The target was 3-dehydroquinate dehydratase, an enzyme of the shikimate pathway to aromatic amino acids. Its site consisted of an exposed strand edge beside a helix bearing both aromatic and charged side chains.

Target sequence: MSSTILVIHGPNLNLLGKREPEVYGHLTLDNINRQLIAQAEQASITLDTFQSNWEGAIVDRIHQAQTEGVKLIIINPAALTHTSVALRDALLGVAIPFIEVHLSNVHAREAFRHHSYLSDKAIGVICGLGAKGYSFALDYAIEKIQPSNPN

Starting minibinder sequence: GDDEEDEEIDPDGKGGVIFIEVDVDDFEDIADKVVKAVEKRKKDKNAPPVRIVLRIKSKDEDKDEEKLRALVLFFLRKMKEIKGVPVEFVFDNQ

This is the structural model for those sequences.
Amino acid sequence: MSSTILVIHGPNLNLLGKREPEVYGHLTLDNINRQLIAQAEQASITLDTFQSNWEGAIVDRIHQAQTEGVKLIIINPAALTHTSVALRDALLGVAIPFIEVHLSNVHAREAFRHHSYLSDKAIGVICGLGAKGYSFALDYAIEKIQPSNPN
Amino acid sequence: GDDEEDEEIDPDGKGGVIFIEVDVDDFEDIADKVVKAVEKRKKDKNAPPVRIVLRIKSKDEDKDEEKLRALVLFFLRKMKEIKGVPVEFVFDNQ
């Protein structure tokens, strides 16, 4: 079974909806994943989700995405955004287009959150929209994957 | 006149960030500002790399959801045409 779109959530996002809801919103990660799966299903596109607190597991999942024929990755790398050359190299190595998403406005937080190892290579970066950021990224991904839209 | 209201450059020169503040209701103006900012940077071959951050004002993200979606999709589609300059969407509740 292969997925056309892969959504990756980085470290600690499994705590979403339980931690700092004034910063990250009240939705759990499971809520977000179910919404994204339903959104993709409405377009007849298979979507898989993956979350890990382990950098290496995320790298391996990205490698597996190439084998599975994933066409686009939506990734919220969490803290790995600011620390992980390994994550950057994995994404570039498999050459799968990706959109970087953050739930909060990282530019309004600590200075070390202002730099991303991914953003210069992403299709785009969406931050500060909470769960809507994922949904909008997925709308774009669906548009790009569908083979035709008659004019 | 010059329509860019907020432009911030990283003073350390390690990669600047240009903030373009626009109201979500000014969709076409936002597009023009981004294109102008990109073209300005491309003309200066000695300028450090820069990110363009769209600071979009929205009074109610739920009420403006369709406008926000249209804005995000428009710029994601445009990224092929905005070569070499990352664009980040940053929403700031005012």

The binder laid its third strand along the target's Val125 to Cys127, and its second helix across the target's Phe136 and Tyr140. Each variant was made from the working design, the best so far, and compared with it. All structures and binding effects here were model predictions, and experiments might show otherwise.

The Glu65Leu mutation, in the binder's second helix, left the predicted hold on the target neither tighter nor looser. Leucine rested against the target's Lys132 and Phe136 as glutamate had, suggesting that the carboxylate added little. Glu65 was retained.

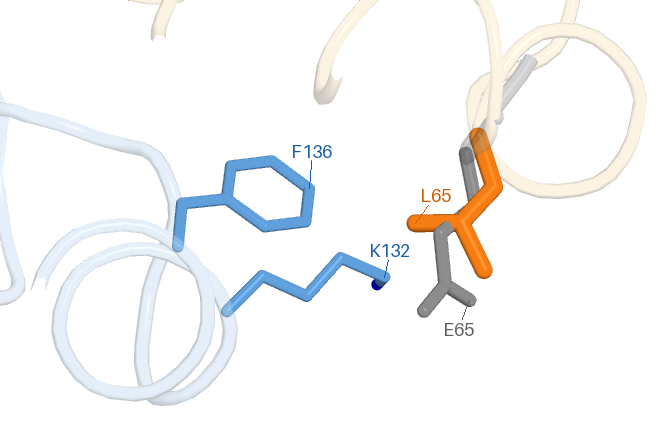
Glu65Leu beside Lys132 and Phe136, with the old side chain in gray, the new one in orange and target residues in blue. Dashes in these pictures mark polar contacts in a single prediction; the text counts only contacts that most of the models share.

Set against the working design, the Lys80Glu variant was superior in predicted binding. Lys80, farther along the same helix, had placed a positive charge near the target's Lys144. Glutamate formed a salt bridge with that lysine, hydrogen-bonded to Tyr140 and lay against Ile123. Turning a repulsion into an attraction probably accounted for much of the gain, and Glu80 entered the working design.

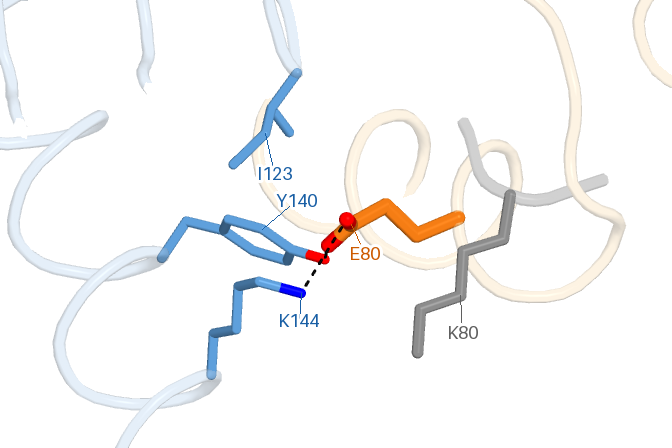
Lys80Glu with the target's Ile123, Tyr140 and Lys144.

For the binder carrying Arg69Ile, the computed association was strongly disfavored. Arg69, in the middle of the helix, had leaned on the target's Phe136 while forming a salt bridge with Asp139. Isoleucine touched both but could not answer the acid's charge, and the bridge from the binder's Asp62 to the target's Lys132 also disappeared. The mutation was dropped.

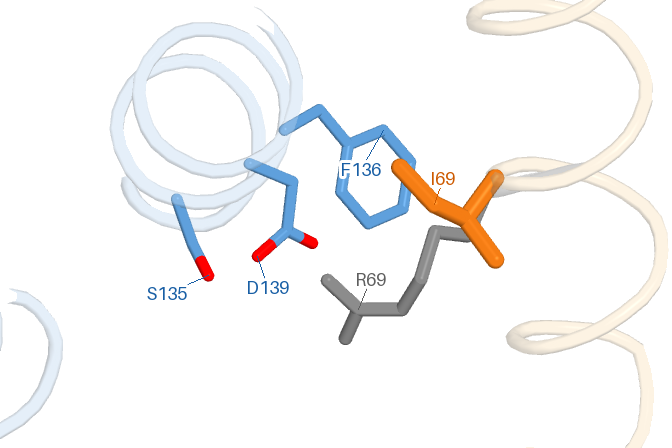
Arg69Ile with the target's Ser135, Phe136 and Asp139.

With Arg69Phe, the binder was predicted to hold the target far less firmly. The ring also reached the target's Phe136 and Asp139, again without a salt bridge. Since aliphatic and aromatic replacements both cost so much, the position apparently needed arginine's charged tip as well as its hydrocarbon stem. Arg69 stayed.

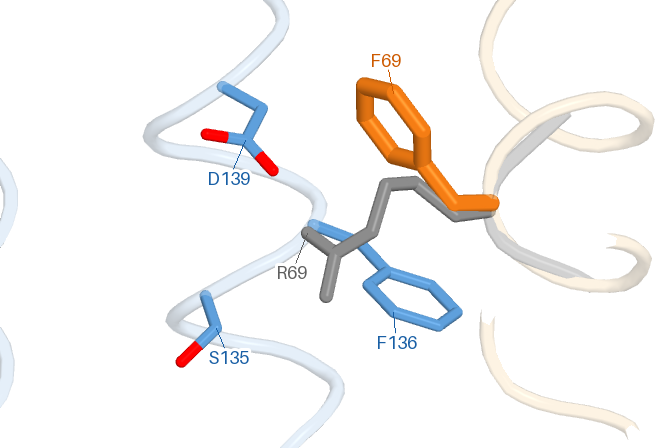
Arg69Phe with the target's Ser135, Phe136 and Asp139.

When Glu65Leu was entered again, now alongside Glu80, modelled binding persisted essentially unchanged. The contacts with the target's Lys132 and Phe136 were preserved as before, and the working design kept its glutamate.

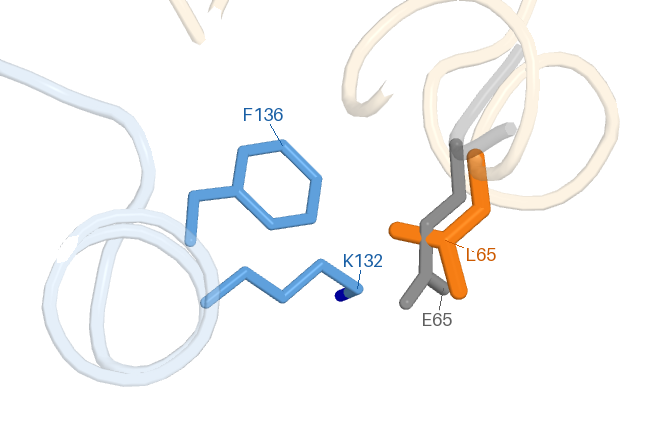
Glu65Leu, in the Glu80 background, with the target's Lys132 and Phe136.

Val87Trp, in the binder's third strand, was expected to leave it binding less tightly. Val87 had hydrogen-bonded, backbone to backbone, with the target's Val125. Tryptophan lost that link, instead bonding to the backbone of Ile123 and pressing against Ile123 and Gly124. The bulky indole may have disturbed the strand pairing, and it was not adopted.

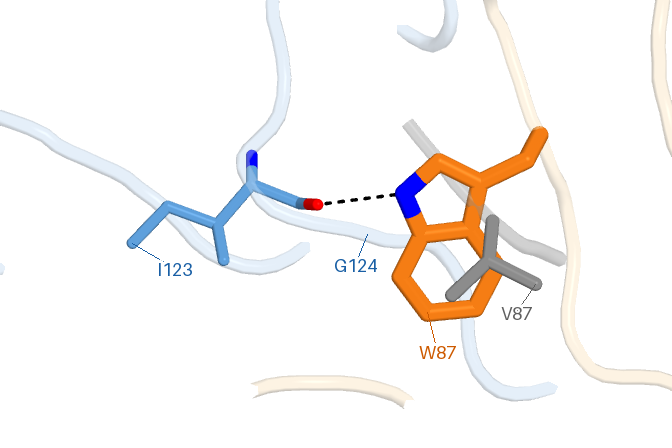
Val87Trp with the target's Ile123 and Gly124.

The change Phe91Leu, toward the strand's other end, made the computed hold neither tighter nor looser. Phenylalanine had covered the target's Ile126, Gly128 and Leu129. Leucine reached only Leu129 among these but kept the backbone hydrogen bond to Cys127. The full ring therefore seemed dispensable, although Phe91 remained in place.

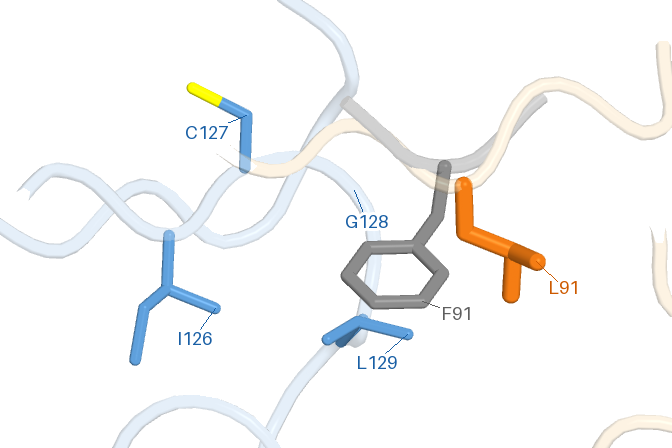
Phe91Leu with the target's Ile126, Cys127, Gly128 and Leu129.

The Val87Ile variant was indistinguishable from the working design in predicted binding. Isoleucine, β-branched like valine and well suited to a strand, preserved the backbone bond to the target's Val125 and added no contact. Valine was kept.

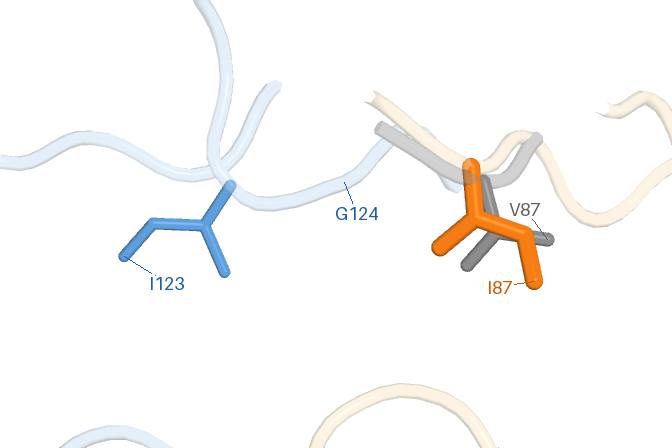
Val87Ile with the target's Ile123 and Gly124.

For the binder carrying Pro86Thr, the modelled association was favored over that of the working design. Both residues, at the start of the pairing segment, lay against the target's Asp120, so the contacts did not explain the gain. Threonine has a backbone NH and a preference for strands, both of which proline lacks, and may have let the segment settle more easily. Thr86 was carried forward with Glu80.

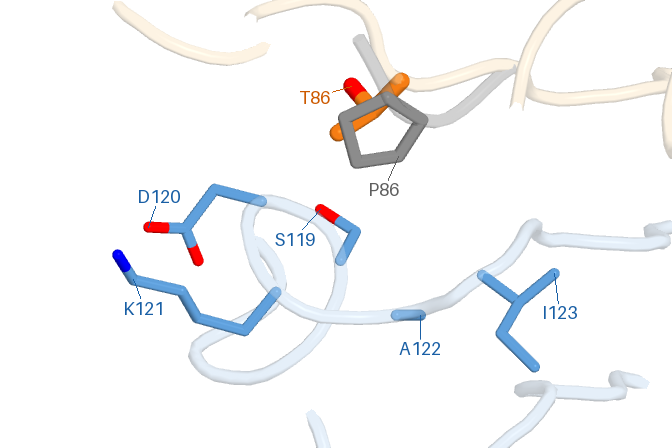
Pro86Thr with the target's Ser119 through Ile123, including Asp120.

With Leu68Gln, the binder held the target less firmly in the prediction. Leu68, on the helix, had presented a nonpolar surface to the target's Phe136. Glutamine still met the ring and gained a hydrogen bond to the target's Lys132, but that lysine lost its salt bridge with the binder's Asp62. The new polar contact appeared to be a poor exchange, and Leu68 was retained.

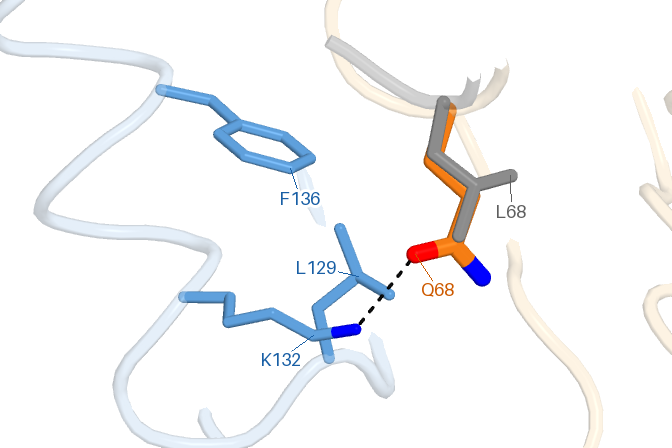
Leu68Gln with the target's Leu129, Lys132 and Phe136.

On introducing Leu76Ala, computed binding deteriorated. From the binder's helix, leucine had spanned the target's Ile123 and Tyr140, whereas alanine reached only the tyrosine. The short side chain probably left a hydrophobic space underfilled, and the variant was set aside.

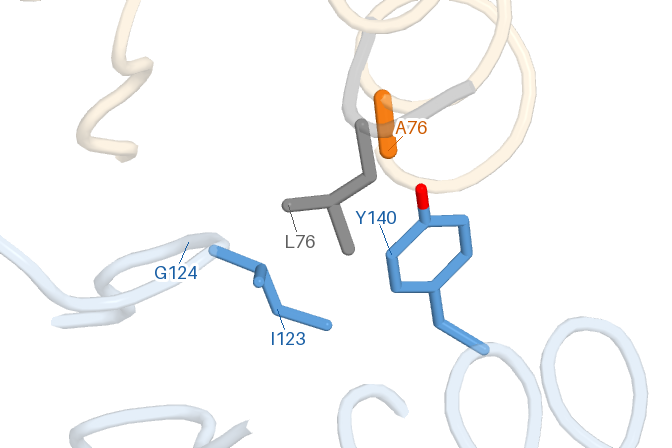
Leu76Ala with the target's Ile123, Gly124 and Tyr140.

Phe91Ile probably left the binder binding less tightly, according to the model. Like leucine, isoleucine kept the backbone bond to the target's Cys127 and the contact with Leu129 while giving up Ile126 and Gly128. Those losses could not alone explain the result, since leucine had been tolerated. Branching close to the backbone may have fitted this spot poorly. Phe91 stayed.

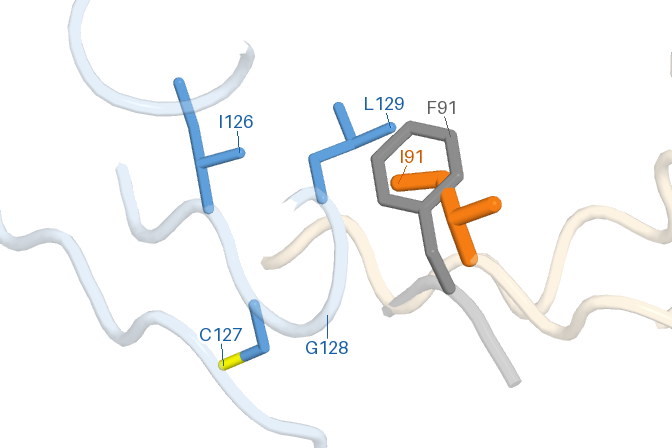
Phe91Ile with the target's Ile126, Cys127, Gly128 and Leu129.

Changing the strand residue by Glu88Phe left the predicted hold about the same. Glutamate had hydrogen-bonded to the target's His107 and lain over Val125 and Cys127. Phenylalanine kept Val125 but exchanged the others for Phe112 and Ser119. New nonpolar contact plausibly offset the lost hydrogen bond, and the working design continued with Glu88.

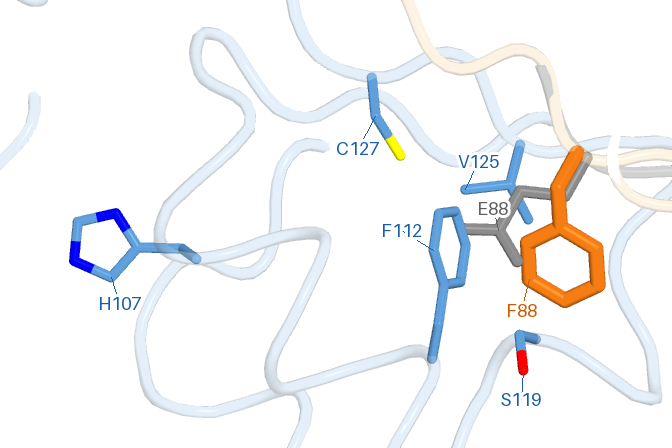
Glu88Phe with the target's His107, Phe112, Ser119, Val125 and Cys127.

Against the working design, the Phe89Tyr variant was inferior in computed binding. Both residues made backbone bonds to the target's Val125 and Cys127 and rested on Ile126, so their own contacts offered no explanation. The added hydroxyl may have been awkward in this nonpolar setting, and the binder's neighboring Glu88 did lose its close fit against His107 and Cys127. Phenylalanine was kept.

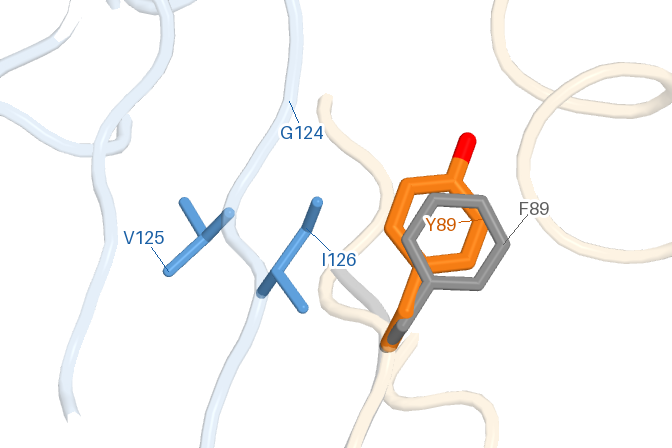
Phe89Tyr with the target's Gly124, Val125 and Ile126.

For the binder carrying Arg77Tyr, the predicted association was disfavored. Arg77, on the helix, had lain along the target's Tyr140 and formed a salt bridge with Glu143. Tyrosine kept only the contact with Tyr140. As at position 69, a ring seemed unable to replace an ion pair, and the arginine remained.

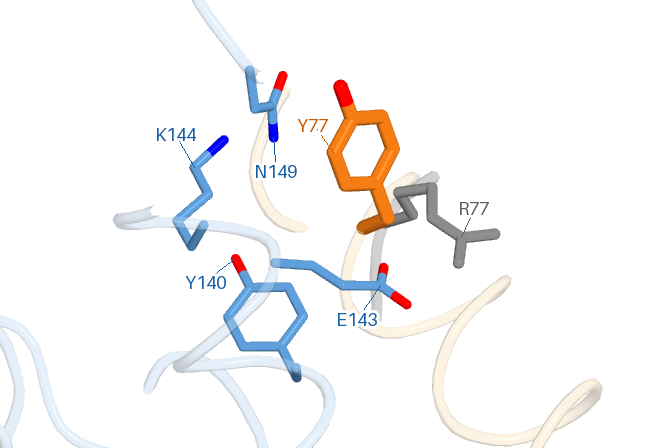
Arg77Tyr with the target's Tyr140, Glu143, Lys144 and Asn149.

With Leu68Arg, the modelled binder held the target less firmly. Arginine touched the target's Leu129 as well as Phe136, but the bridge from the binder's Asp62 to the target's Lys132 was again lost, even as the binder's Glu65 paired with that lysine. Together with the glutamine result, this suggested that polar groups sat badly here and unsettled nearby contacts. Leu68 stayed.

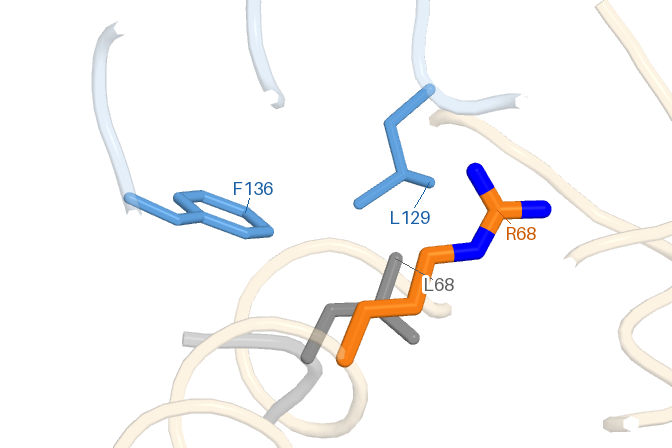
Leu68Arg with the target's Leu129 and Phe136.

After the Leu73Arg mutation, predicted binding persisted at about the same level. Leucine had touched the target's Asp139, while arginine extended from the helix to form a salt bridge with Glu143. The binder's Arg77 already served that acid, which may be why another partner brought no clear benefit. The mutation was not carried forward.

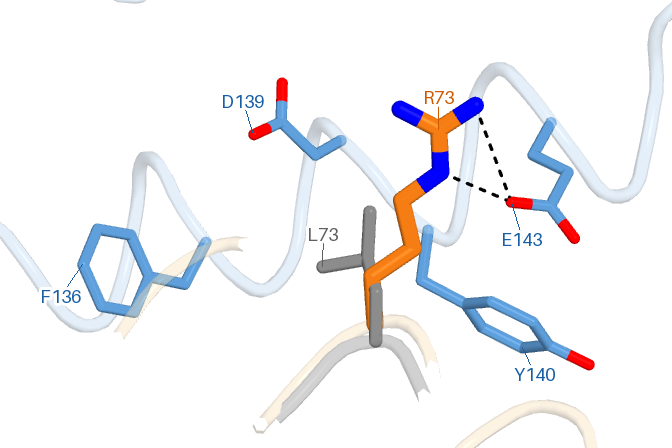
Leu73Arg with the target's Phe136, Asp139, Tyr140 and Glu143.

Asp2Asn was expected to leave the binder binding about as tightly. Neither residue, in the binder's N-terminal loop, made lasting contact with the target, consistent with the charge there mattering little. Asp2 was retained.

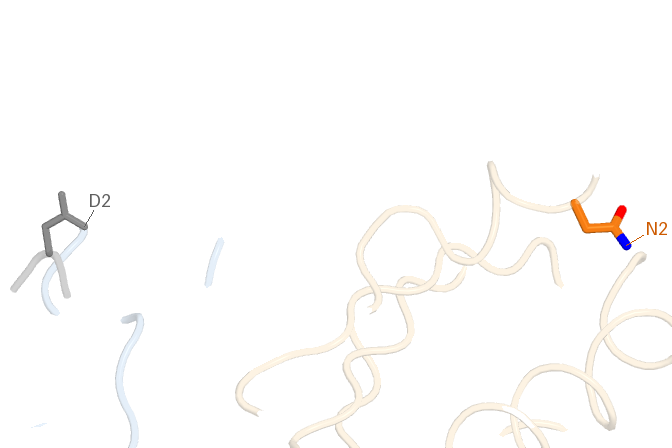
Asp2Asn, with the old binder laid onto the new pose and no target residue close enough to be drawn.

The best design overall carried Lys80Glu and Pro86Thr. It was predicted to bind far better than the starting design, and its interface was modelled with confidence.

Final sequence: GDDEEDEEIDPDGKGGVIFIEVDVDDFEDIADKVVKAVEKRKKDKNAPPVRIVLRIKSKDEDKDEEKLRALVLFFLRKMEEIKGVTVEFVFDNQ

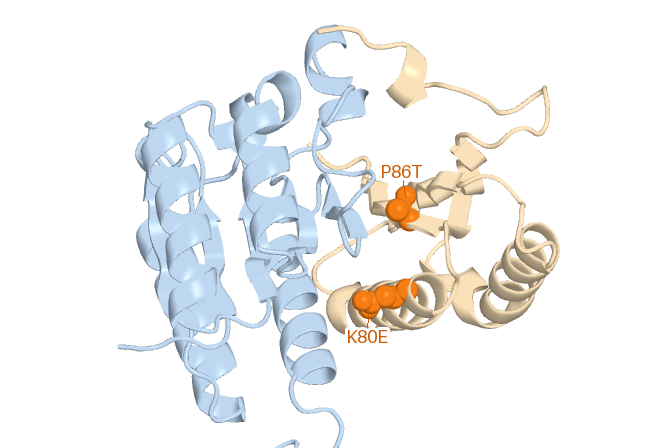
The whole final complex, with the target in pale blue, the binder in pale orange and the side chains that differ from the start as orange spheres.

Taken together, the predictions favored a binder strand paired through positions 87, 89 and 91 with the backbone of the target's Val125 and Cys127. They preferred threonine to proline at 86, valine or isoleucine to tryptophan at 87, phenylalanine to tyrosine at 89, and phenylalanine or leucine to isoleucine at 91. On the binder's helix, they favored leucine at 68 against the target's Phe136 and at 76 between Ile123 and Tyr140, with polar replacements to be avoided at the former and truncation at the latter.

They also favored an opposite charge facing each charged residue on this side of the target's helix: Arg69 for Asp139, Arg77 for Glu143 and Glu80 for Lys144, with the binder's Asp62 meeting Lys132. Positions 65, 73 and 88 accepted different chemistry without gain. The chief things to avoid were a positive charge beside the target's Lys144 and the exchange of a paired arginine for an uncharged side chain, above all at position 69.